An arginine juts from one helix of the target, a DUF4406 domain-containing protein, carrying a positive charge at the end of a long, flexible side chain. Its neighbours along that helix include a proline, a histidine, a valine, small alanines and a glutamate.

Target sequence: MKVYIAGPMTGLPGLNFPAFHVATAELRAQGHTVINPAEVNPDQTTSWEECMRRDIAELVTCDRIHLLPGWEVSRGATLEHHIATQLSLAVTLHPA

The starting design was a helical minibinder of 83 residues, with no reliably predicted position on the target.

Starting sequence: NKEKEEFEKLMKKYGKMSPEEKKENFDKIVKETMSIFKRMPKKGKLPERVLEDMRKAFEELKKQGRQPMELIEFFRRIIESNQ

Predicted structure:
């Protein structure tokens, strides 16, 4: 499966770039192709809009969205979740 | 299993360290555990890309001043679940 990981990137309890890399390692170890937004947008100075443009371009090529804990309070992750559901991508939740 | 026993010995050693000692020994702890992780799979070795993902996670943890132990158990479970 080609899997896009969505969740809070910074500024929220319990989630940050390490969480994205851990989930990426797990899914790749299971044989999935993974789009990791921390790899798509490594430059902290990139605007939210530019990050979202790049992320959405990757998301629409995926078969699945994988949601990290805390995604519900992230502006970017909730938007990506909505897009994914409208495109009928499979949805999975990452355990806490 | 020899690697599992070796991992458990390291976890006991690290469990005796203070949080400050774990931070001071970040790179050493990561190097020792990653060496074991490379040898733990029963069916060949972990793909280099997965090892790279693990290294990236540890590097981010280090940049944030966090302890390496936060991720070691997660990675051990990933390796064991892919036997």
């Amino acid at each position: 499966m080609k899997v896009y990981i969505a969740g809070p990137m910074t500024g929220l309890p319990g989630l940050n770039f390490p969480a994205f890399h851990v989930a990426t390692a797990e899914l790749r170890a299971q044989g999935h192709t993974v789009i990791n937004p921390a790899e798509v947008n490594p430059d902290q100075t990139t605007s939210w809009e530019e990050c979202m443009r790049r992320d959405i371009a990757e998301l629409v090529t995926c078969d699945r969205i994988h949601l990290l804990p805390g995604w519900e309070v992230s502006r970017g992750a909730t938007l990506e979740h909505h897009i994914a559901t409208q495109l009928s991508l499979a949805v999975t939740l990452h355990p806490a | 299993n020899k690697e599992k026993e070796e991992f458990e010995k390291l976890m006991k050693k690290y469990g005796k360290m203070s949080p400050e000692e774990k931070k001071e020994n970040f790179d050493k702890i990561v190097k020792e555990t990653m060496s074991i992780f490379k040898r733990m799979p029963k069916k060949g070795k972990l793909p280099e890309r997965v090892l790279e993902d693990m290294r990236k996670a540890f590097e981010e943890l280090k940049k944030q001043g966090r302890q390496p132990m936060e991720l070691i158990e997660f990675f051990r479970r990933i390796i064991e679940s892919n036997q």

At each step, a script made one or more substitutions in the best design so far. All the structures and binding outcomes described here came from computation, and none was measured.

## Step 1: V50M and D53N

The change was V50M with D53N, and the binder's predicted hold on the target got looser. On the binder's helix 3, a branched valine became a longer methionine and an aspartate became a neutral amide. Neither this variant nor the start could be placed with confidence, so contacts offered no explanation. The start was retained.

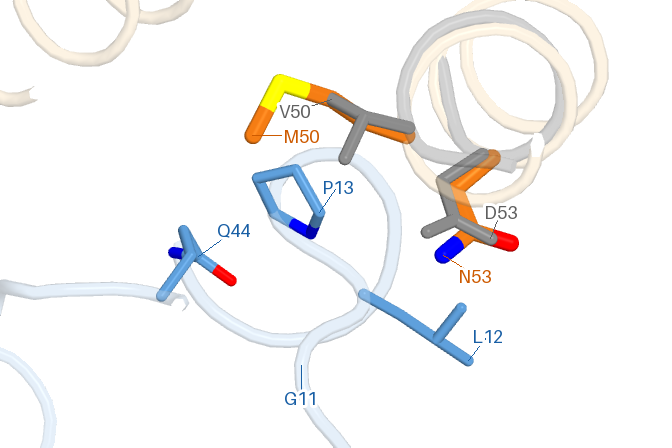
V50M and D53N near target G11, L12, P13 and Q44, with the old binder laid onto the new pose, old side chains in gray, new ones in orange and target residues in blue. In every panel, a dashed line is a polar contact in that particular model; the discussion ignores those that don't recur across predictions.

## Step 2: L61Y

Set against the start, L61Y underperformed in the prediction. It replaced a leucine on helix 3 with a larger aromatic side chain tipped by a hydroxyl. The binder's position remained uncertain, leaving the cause unclear, and leucine stayed.

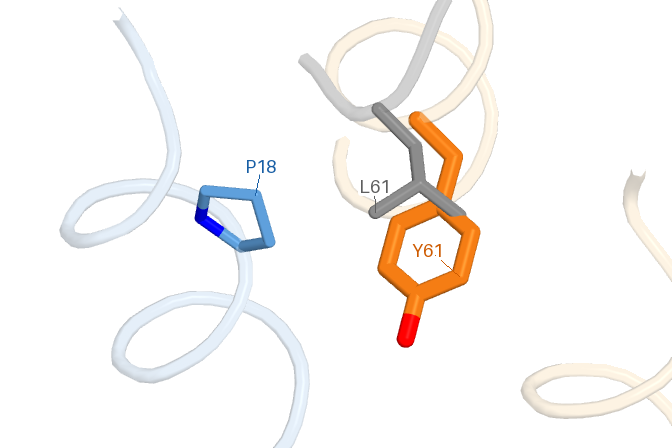
The binder's L61Y substitution, shown with target P18.

## Step 3: A57M and I78H

The thing to know about A57M with I78H is that the pair weakened the modelled interaction. One added bulk to helix 3, while the other put a polar ring in place of a hydrophobic side chain on helix 4. There were no dependable contacts to implicate either, and both were dropped.

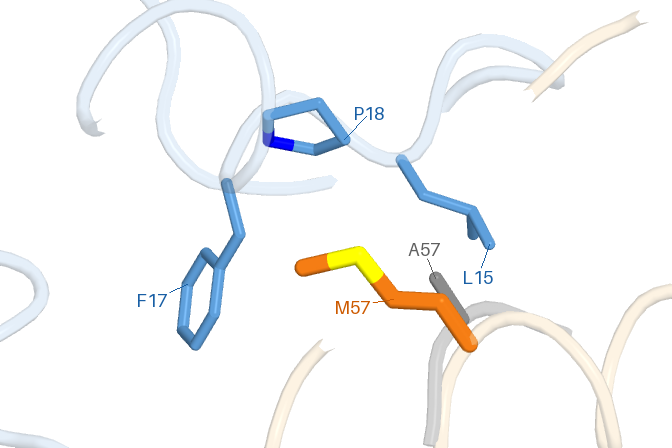
A57M with target L15, F17 and P18, the old binder laid onto the new pose.

## Step 4: E60Y

With E60Y, the computed hold was looser than that of the start. Helix 3 gave up a negative charge and gained an aromatic ring. Neither version had a trustworthy docking arrangement from which to read a reason, and glutamate was kept.

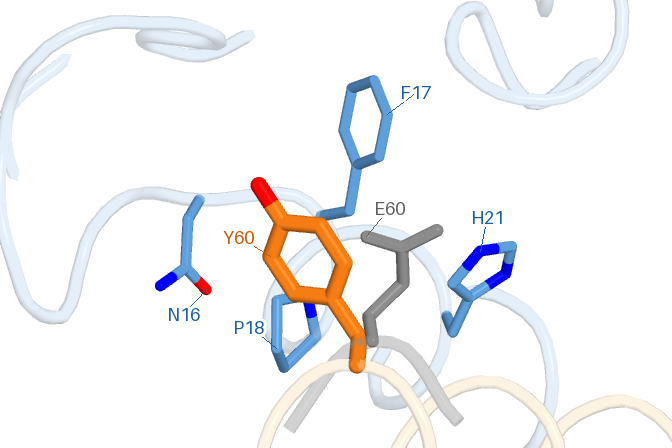
E60Y alongside target N16, F17, P18 and H21.

## Step 5: L61I and N82W

The pair L61I and N82W fell short of the start in predicted binding. Isoleucine moved a side-chain branch closer to the backbone of helix 3, and tryptophan added a large ring to the loop at the binder's end. The interface was still too uncertain to interpret, and neither substitution went forward.

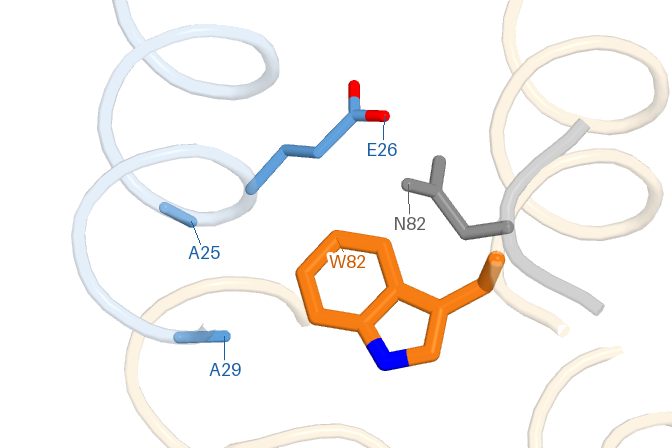
N82W with target A25, E26 and A29, the old binder laid onto the new pose.

## Step 6: Q64E

Q64E left the predicted interaction about where it was. This helix 3 substitution preserved the side chain's size while adding a negative charge. The binder still had no well-defined place on the target, and the start remained the best design so far.

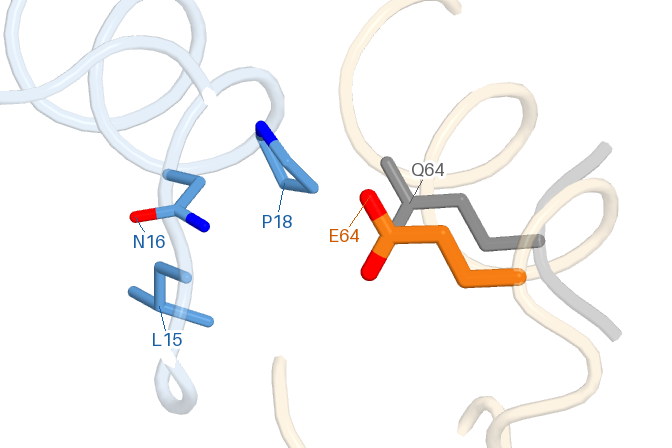
Q64E beside target L15, N16 and P18.

## Step 7: R49E

The change was R49E, and the predicted hold became tighter. The binder now took up a confident position, with E49 on helix 3 lying against target R28 and forming a salt bridge to it.

The original arginine would have brought a positive charge toward another positive charge, so the reversal plausibly replaced repulsion with attraction. That is an inference, since the start gave no reliable view of R49. The R49E variant became the best design so far.

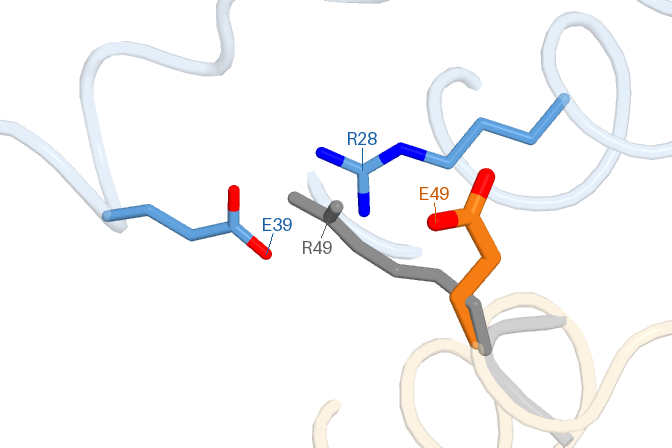
R49E with target R28 and E39.

## Step 8: P41V and F74K

Compared with the R49E design, P41V with F74K performed far better in the prediction. Position 41, on helix 2, made no lasting contact with the target as either proline or valine. On helix 4, F74 had also lacked a steady partner, but K74 rested against target V22. Lysine can suit such a neighbour because its charge sits at the end of a hydrocarbon stem.

Contacts shifted elsewhere too. Binder L46 met target A29, binder L71 met target P18, and binder R77 formed a salt bridge with target E26. Meanwhile, binder V50 and N82 lost their packing against target A25 and A29, respectively. The binder may have settled into a better overall fit, though the credit could not be assigned to either substitution alone. Both were carried forward.

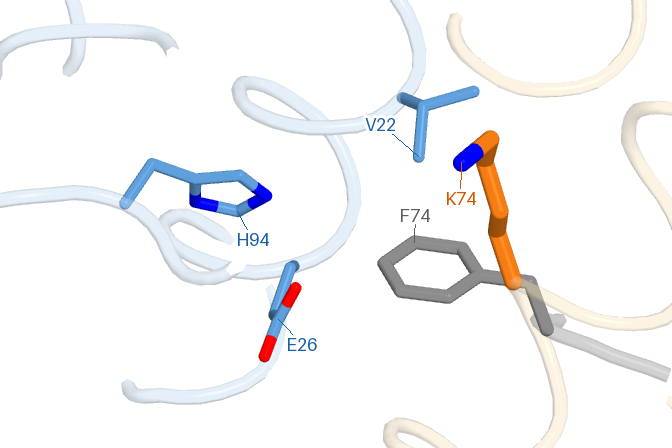
F74K with target V22, E26 and H94.

## Step 9: A57Q and I78F

What mattered about A57Q with I78F was that it greatly weakened the predicted interaction. A57, on helix 3, had only grazed target P18, H21 and V22, while I78, on helix 4, had nestled against target A25, E26 and A29. Afterwards the binder could no longer be placed reliably. Both replacements were larger, so crowding was a reasonable explanation, but either could have been responsible. Both were discarded.

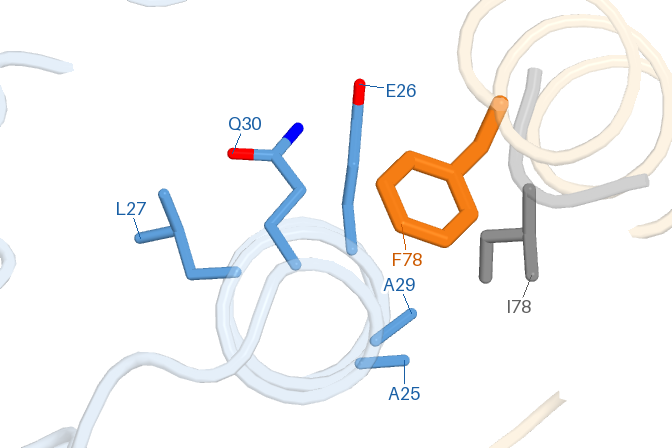
I78F with target A25, E26, L27, A29 and Q30, the variant laid onto the earlier design's pose.

## Step 10: D53H

D53H made the modelled hold far looser. From helix 3, D53 had pressed against target T24, A25 and R28 and formed a salt bridge with R28, despite sitting near the like charge of target E39. With histidine there, the binder lost its well-defined position.

Histidine is bulkier and mostly neutral, so it probably sacrificed both the close fit and the attraction to R28. Any relief from repulsion by E39 was apparently too small to compensate. Aspartate stayed.

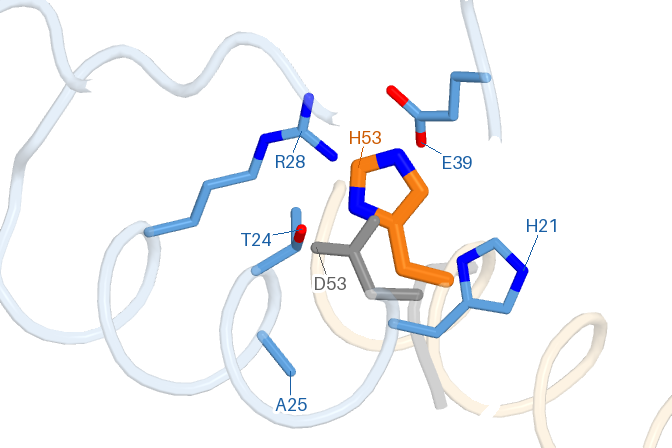
D53H with target H21, T24, A25, R28 and E39, the variant laid onto the earlier design's pose.

## Step 11: K74R

K74R underperformed the best design so far in predicted binding. The arginine on helix 4 kept lysine's contact with target V22 and also reached target L15. The backbone of target G14 lost its hydrogen bond to binder Q64 and gained one to binder R66.

These contacts did not clearly explain the decline. Since the charge was unchanged, arginine's broader tip may have fitted less comfortably. Lysine was retained.

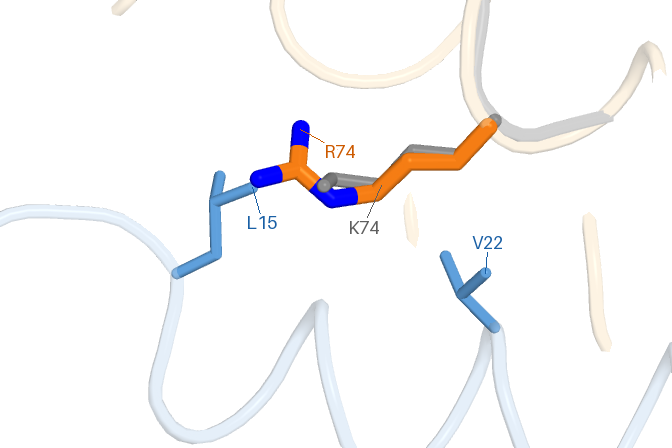
K74R beside target L15 and V22.

## Step 12: V50Y and A57N

The thing to know about V50Y with A57N is that it sharply weakened the computed interaction. On helix 3, V50 had sat against target R28 and A29, and A57 had lightly brushed target P18, H21 and V22. The variant had no dependable placement. A tyrosine ring or an asparagine amide may have needed more room than the interface allowed, although their effects were not separated. Neither was kept.

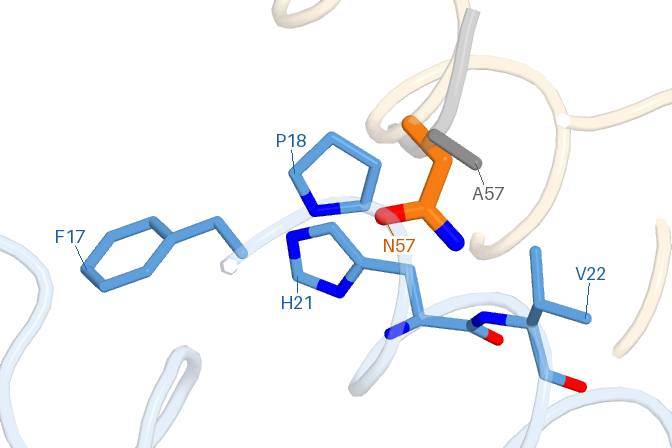
A57N with target F17, P18, H21 and V22, the variant laid onto the earlier design's pose.

## Step 13: K63T

The change was K63T, and the predicted hold was neither appreciably tighter nor looser. Although position 63 lay on helix 3, neither lysine nor threonine engaged the target steadily, which probably explained the indifference. The best design so far kept K63.

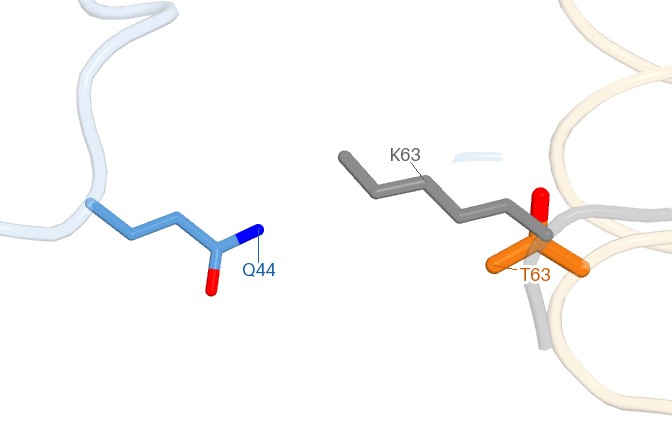
K63T, shown with target Q44.

## Step 14: Q64N

Q64N roughly matched the best design so far in the prediction. From helix 3, Q64 had hydrogen-bonded to the backbone of target G14 and L15, whereas the shorter asparagine only skimmed L15. Elsewhere, binder R77 gained contact with target P95, and binder N82 lost its hydrogen bond to the backbone of target A29. The lost bonds either contributed little or were offset by the new contact. Glutamine stayed.

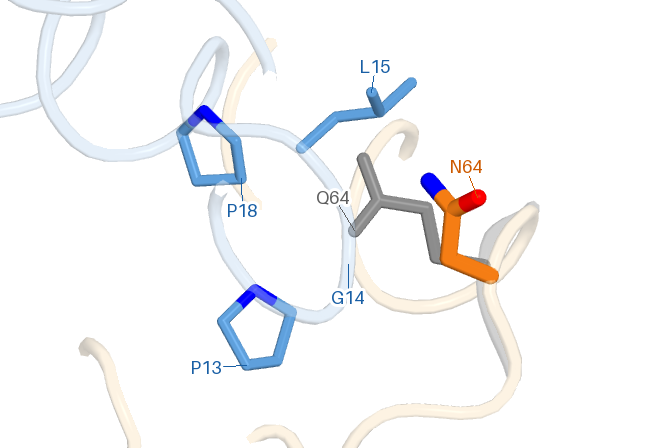
Q64N with target P13, G14, L15 and P18.

## Step 15: L61M and N82T

L61M with N82T left the modelled interaction essentially alone. Methionine on helix 3 lay against target P18 as leucine had, consistent with either hydrophobic side chain suiting the proline ring. In the binder's terminal loop, T82 gave up N82's hydrogen bond to the backbone of target A29 and found no steady partner. That bond again looked dispensable. Neither substitution was adopted.

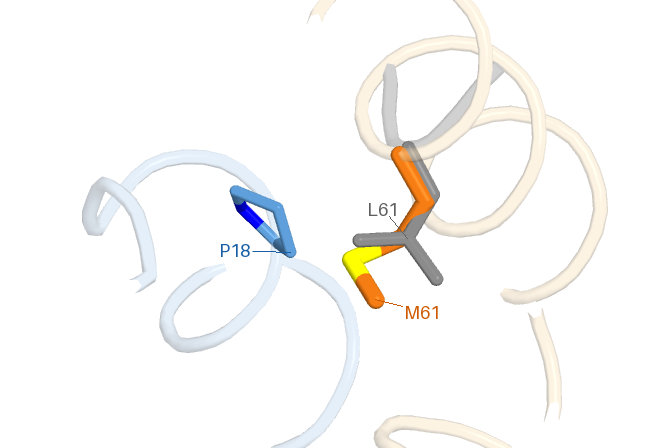
L61M beside target P18.

## Step 16: E49H

With E49H, the expected hold on the target became looser. In the best design so far, E49 on helix 3 lay against target R28, though no longer in a steady salt bridge. Histidine kept that contact and added a hydrogen bond to R28, while binder Q64 lost its bond to the backbone of target G14.

Opposite charges attract even without a close pairing, so the likely cost was the missing negative charge. That reading also fitted glutamate's advantage over arginine here. E49 remained.

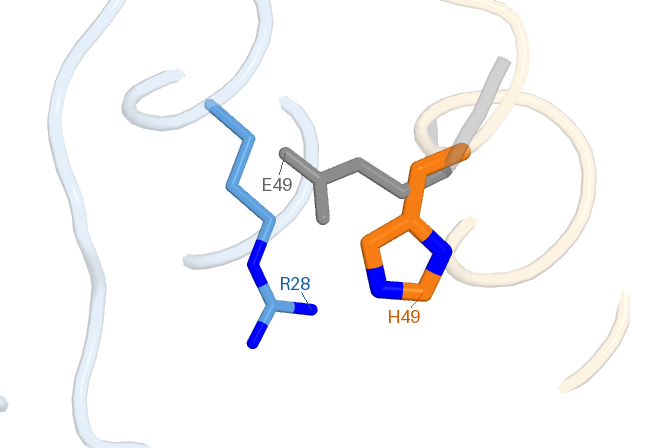
E49H beside target R28.

## Step 17: K56Y and E60Y

The pair K56Y and E60Y trailed the best design so far in predicted binding. Both helix 3 tyrosines preserved the earlier packing, Y56 against target H21 and Y60 against target F17 and P18. However, K56's salt bridge to target E39 disappeared. Binder L61 and L71 also came away from target P18, and binder Q64 lost its bond to the backbone of target G14.

The missing charge pair, or displacement by the bulky rings, could have accounted for the result. Both substitutions were dropped.

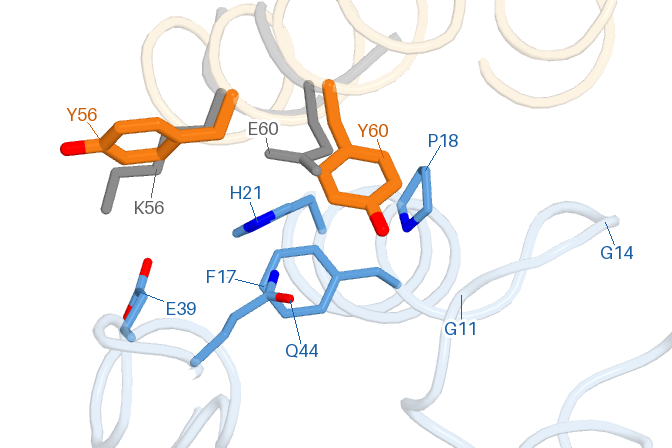
K56Y and E60Y with target G11, G14, F17, P18, H21, E39 and Q44.

## Step 18: E60D and Q64L

The thing to know about E60D with Q64L is that it hardly altered the predicted interaction. On helix 3, the shorter D60 kept contact with target P18, lost F17 and formed a hydrogen bond to H21. L64 traded glutamine's backbone hydrogen bonds for packing against target P13 and G14. Binder L61 lost contact with target P18, as did binder L71 with target V22. Gains and losses may have balanced, and the pair was not carried forward.

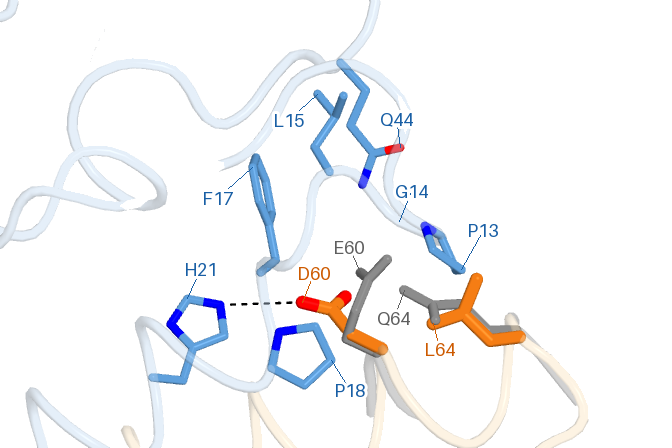
E60D and Q64L with target P13, G14, L15, F17, P18, H21 and Q44.

## The final design and what the target favored

The best design overall came from step 8 and carried P41V, R49E and F74K. It was predicted to bind far better than the start, with a confidently modelled interface.

Final sequence: NKEKEEFEKLMKKYGKMSPEEKKENFDKIVKETMSIFKRMVKKGKLPEEVLEDMRKAFEELKKQGRQPMELIEKFRRIIESNQ

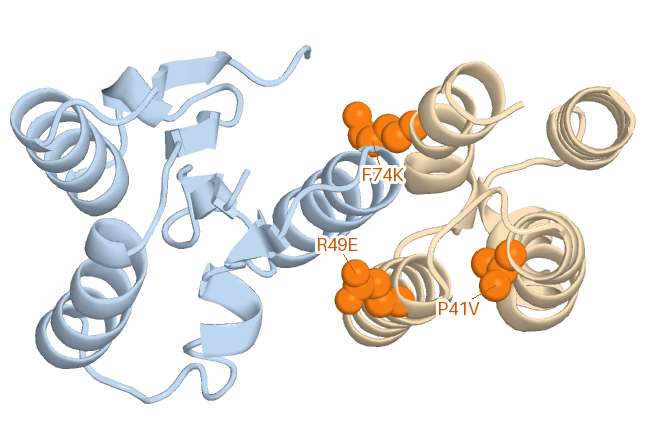
The whole final complex, with the target in pale blue, the binder in pale orange and the side chains that differ from the start as orange spheres.

The predictions most clearly favored negative charge around target R28, supplied by the binder's E49 and D53. Single substitutions supported both positions: glutamate did better than arginine or histidine at 49, and aspartate did far better than histidine at 53. Binder K56 and R77 complemented target E39 and E26, respectively, though neither was tested alone.

Along the target helix, the favored design offered mostly hydrophobic packing. Binder L46, V50 and I78 gathered around target A29, binder L61 and L71 covered target P18, and binder L71, K74 and F75 met target V22. Lysine was preferred to arginine at 74, while its advantage over phenylalanine was seen only together with P41V. Binder positions 63, 64 and 82 were more forgiving, and methionine at 61 and aspartate at 60 were tolerated within the pairs tried.

The predictions argued against removing the acids near target R28 or placing tyrosines at both 56 and 60. They also cautioned against enlarging binder positions 50, 57 and 78, although that evidence came only from paired substitutions. What they favored was a binder with compact nonpolar side chains where the helices met and opposite charges facing the target's charged residues.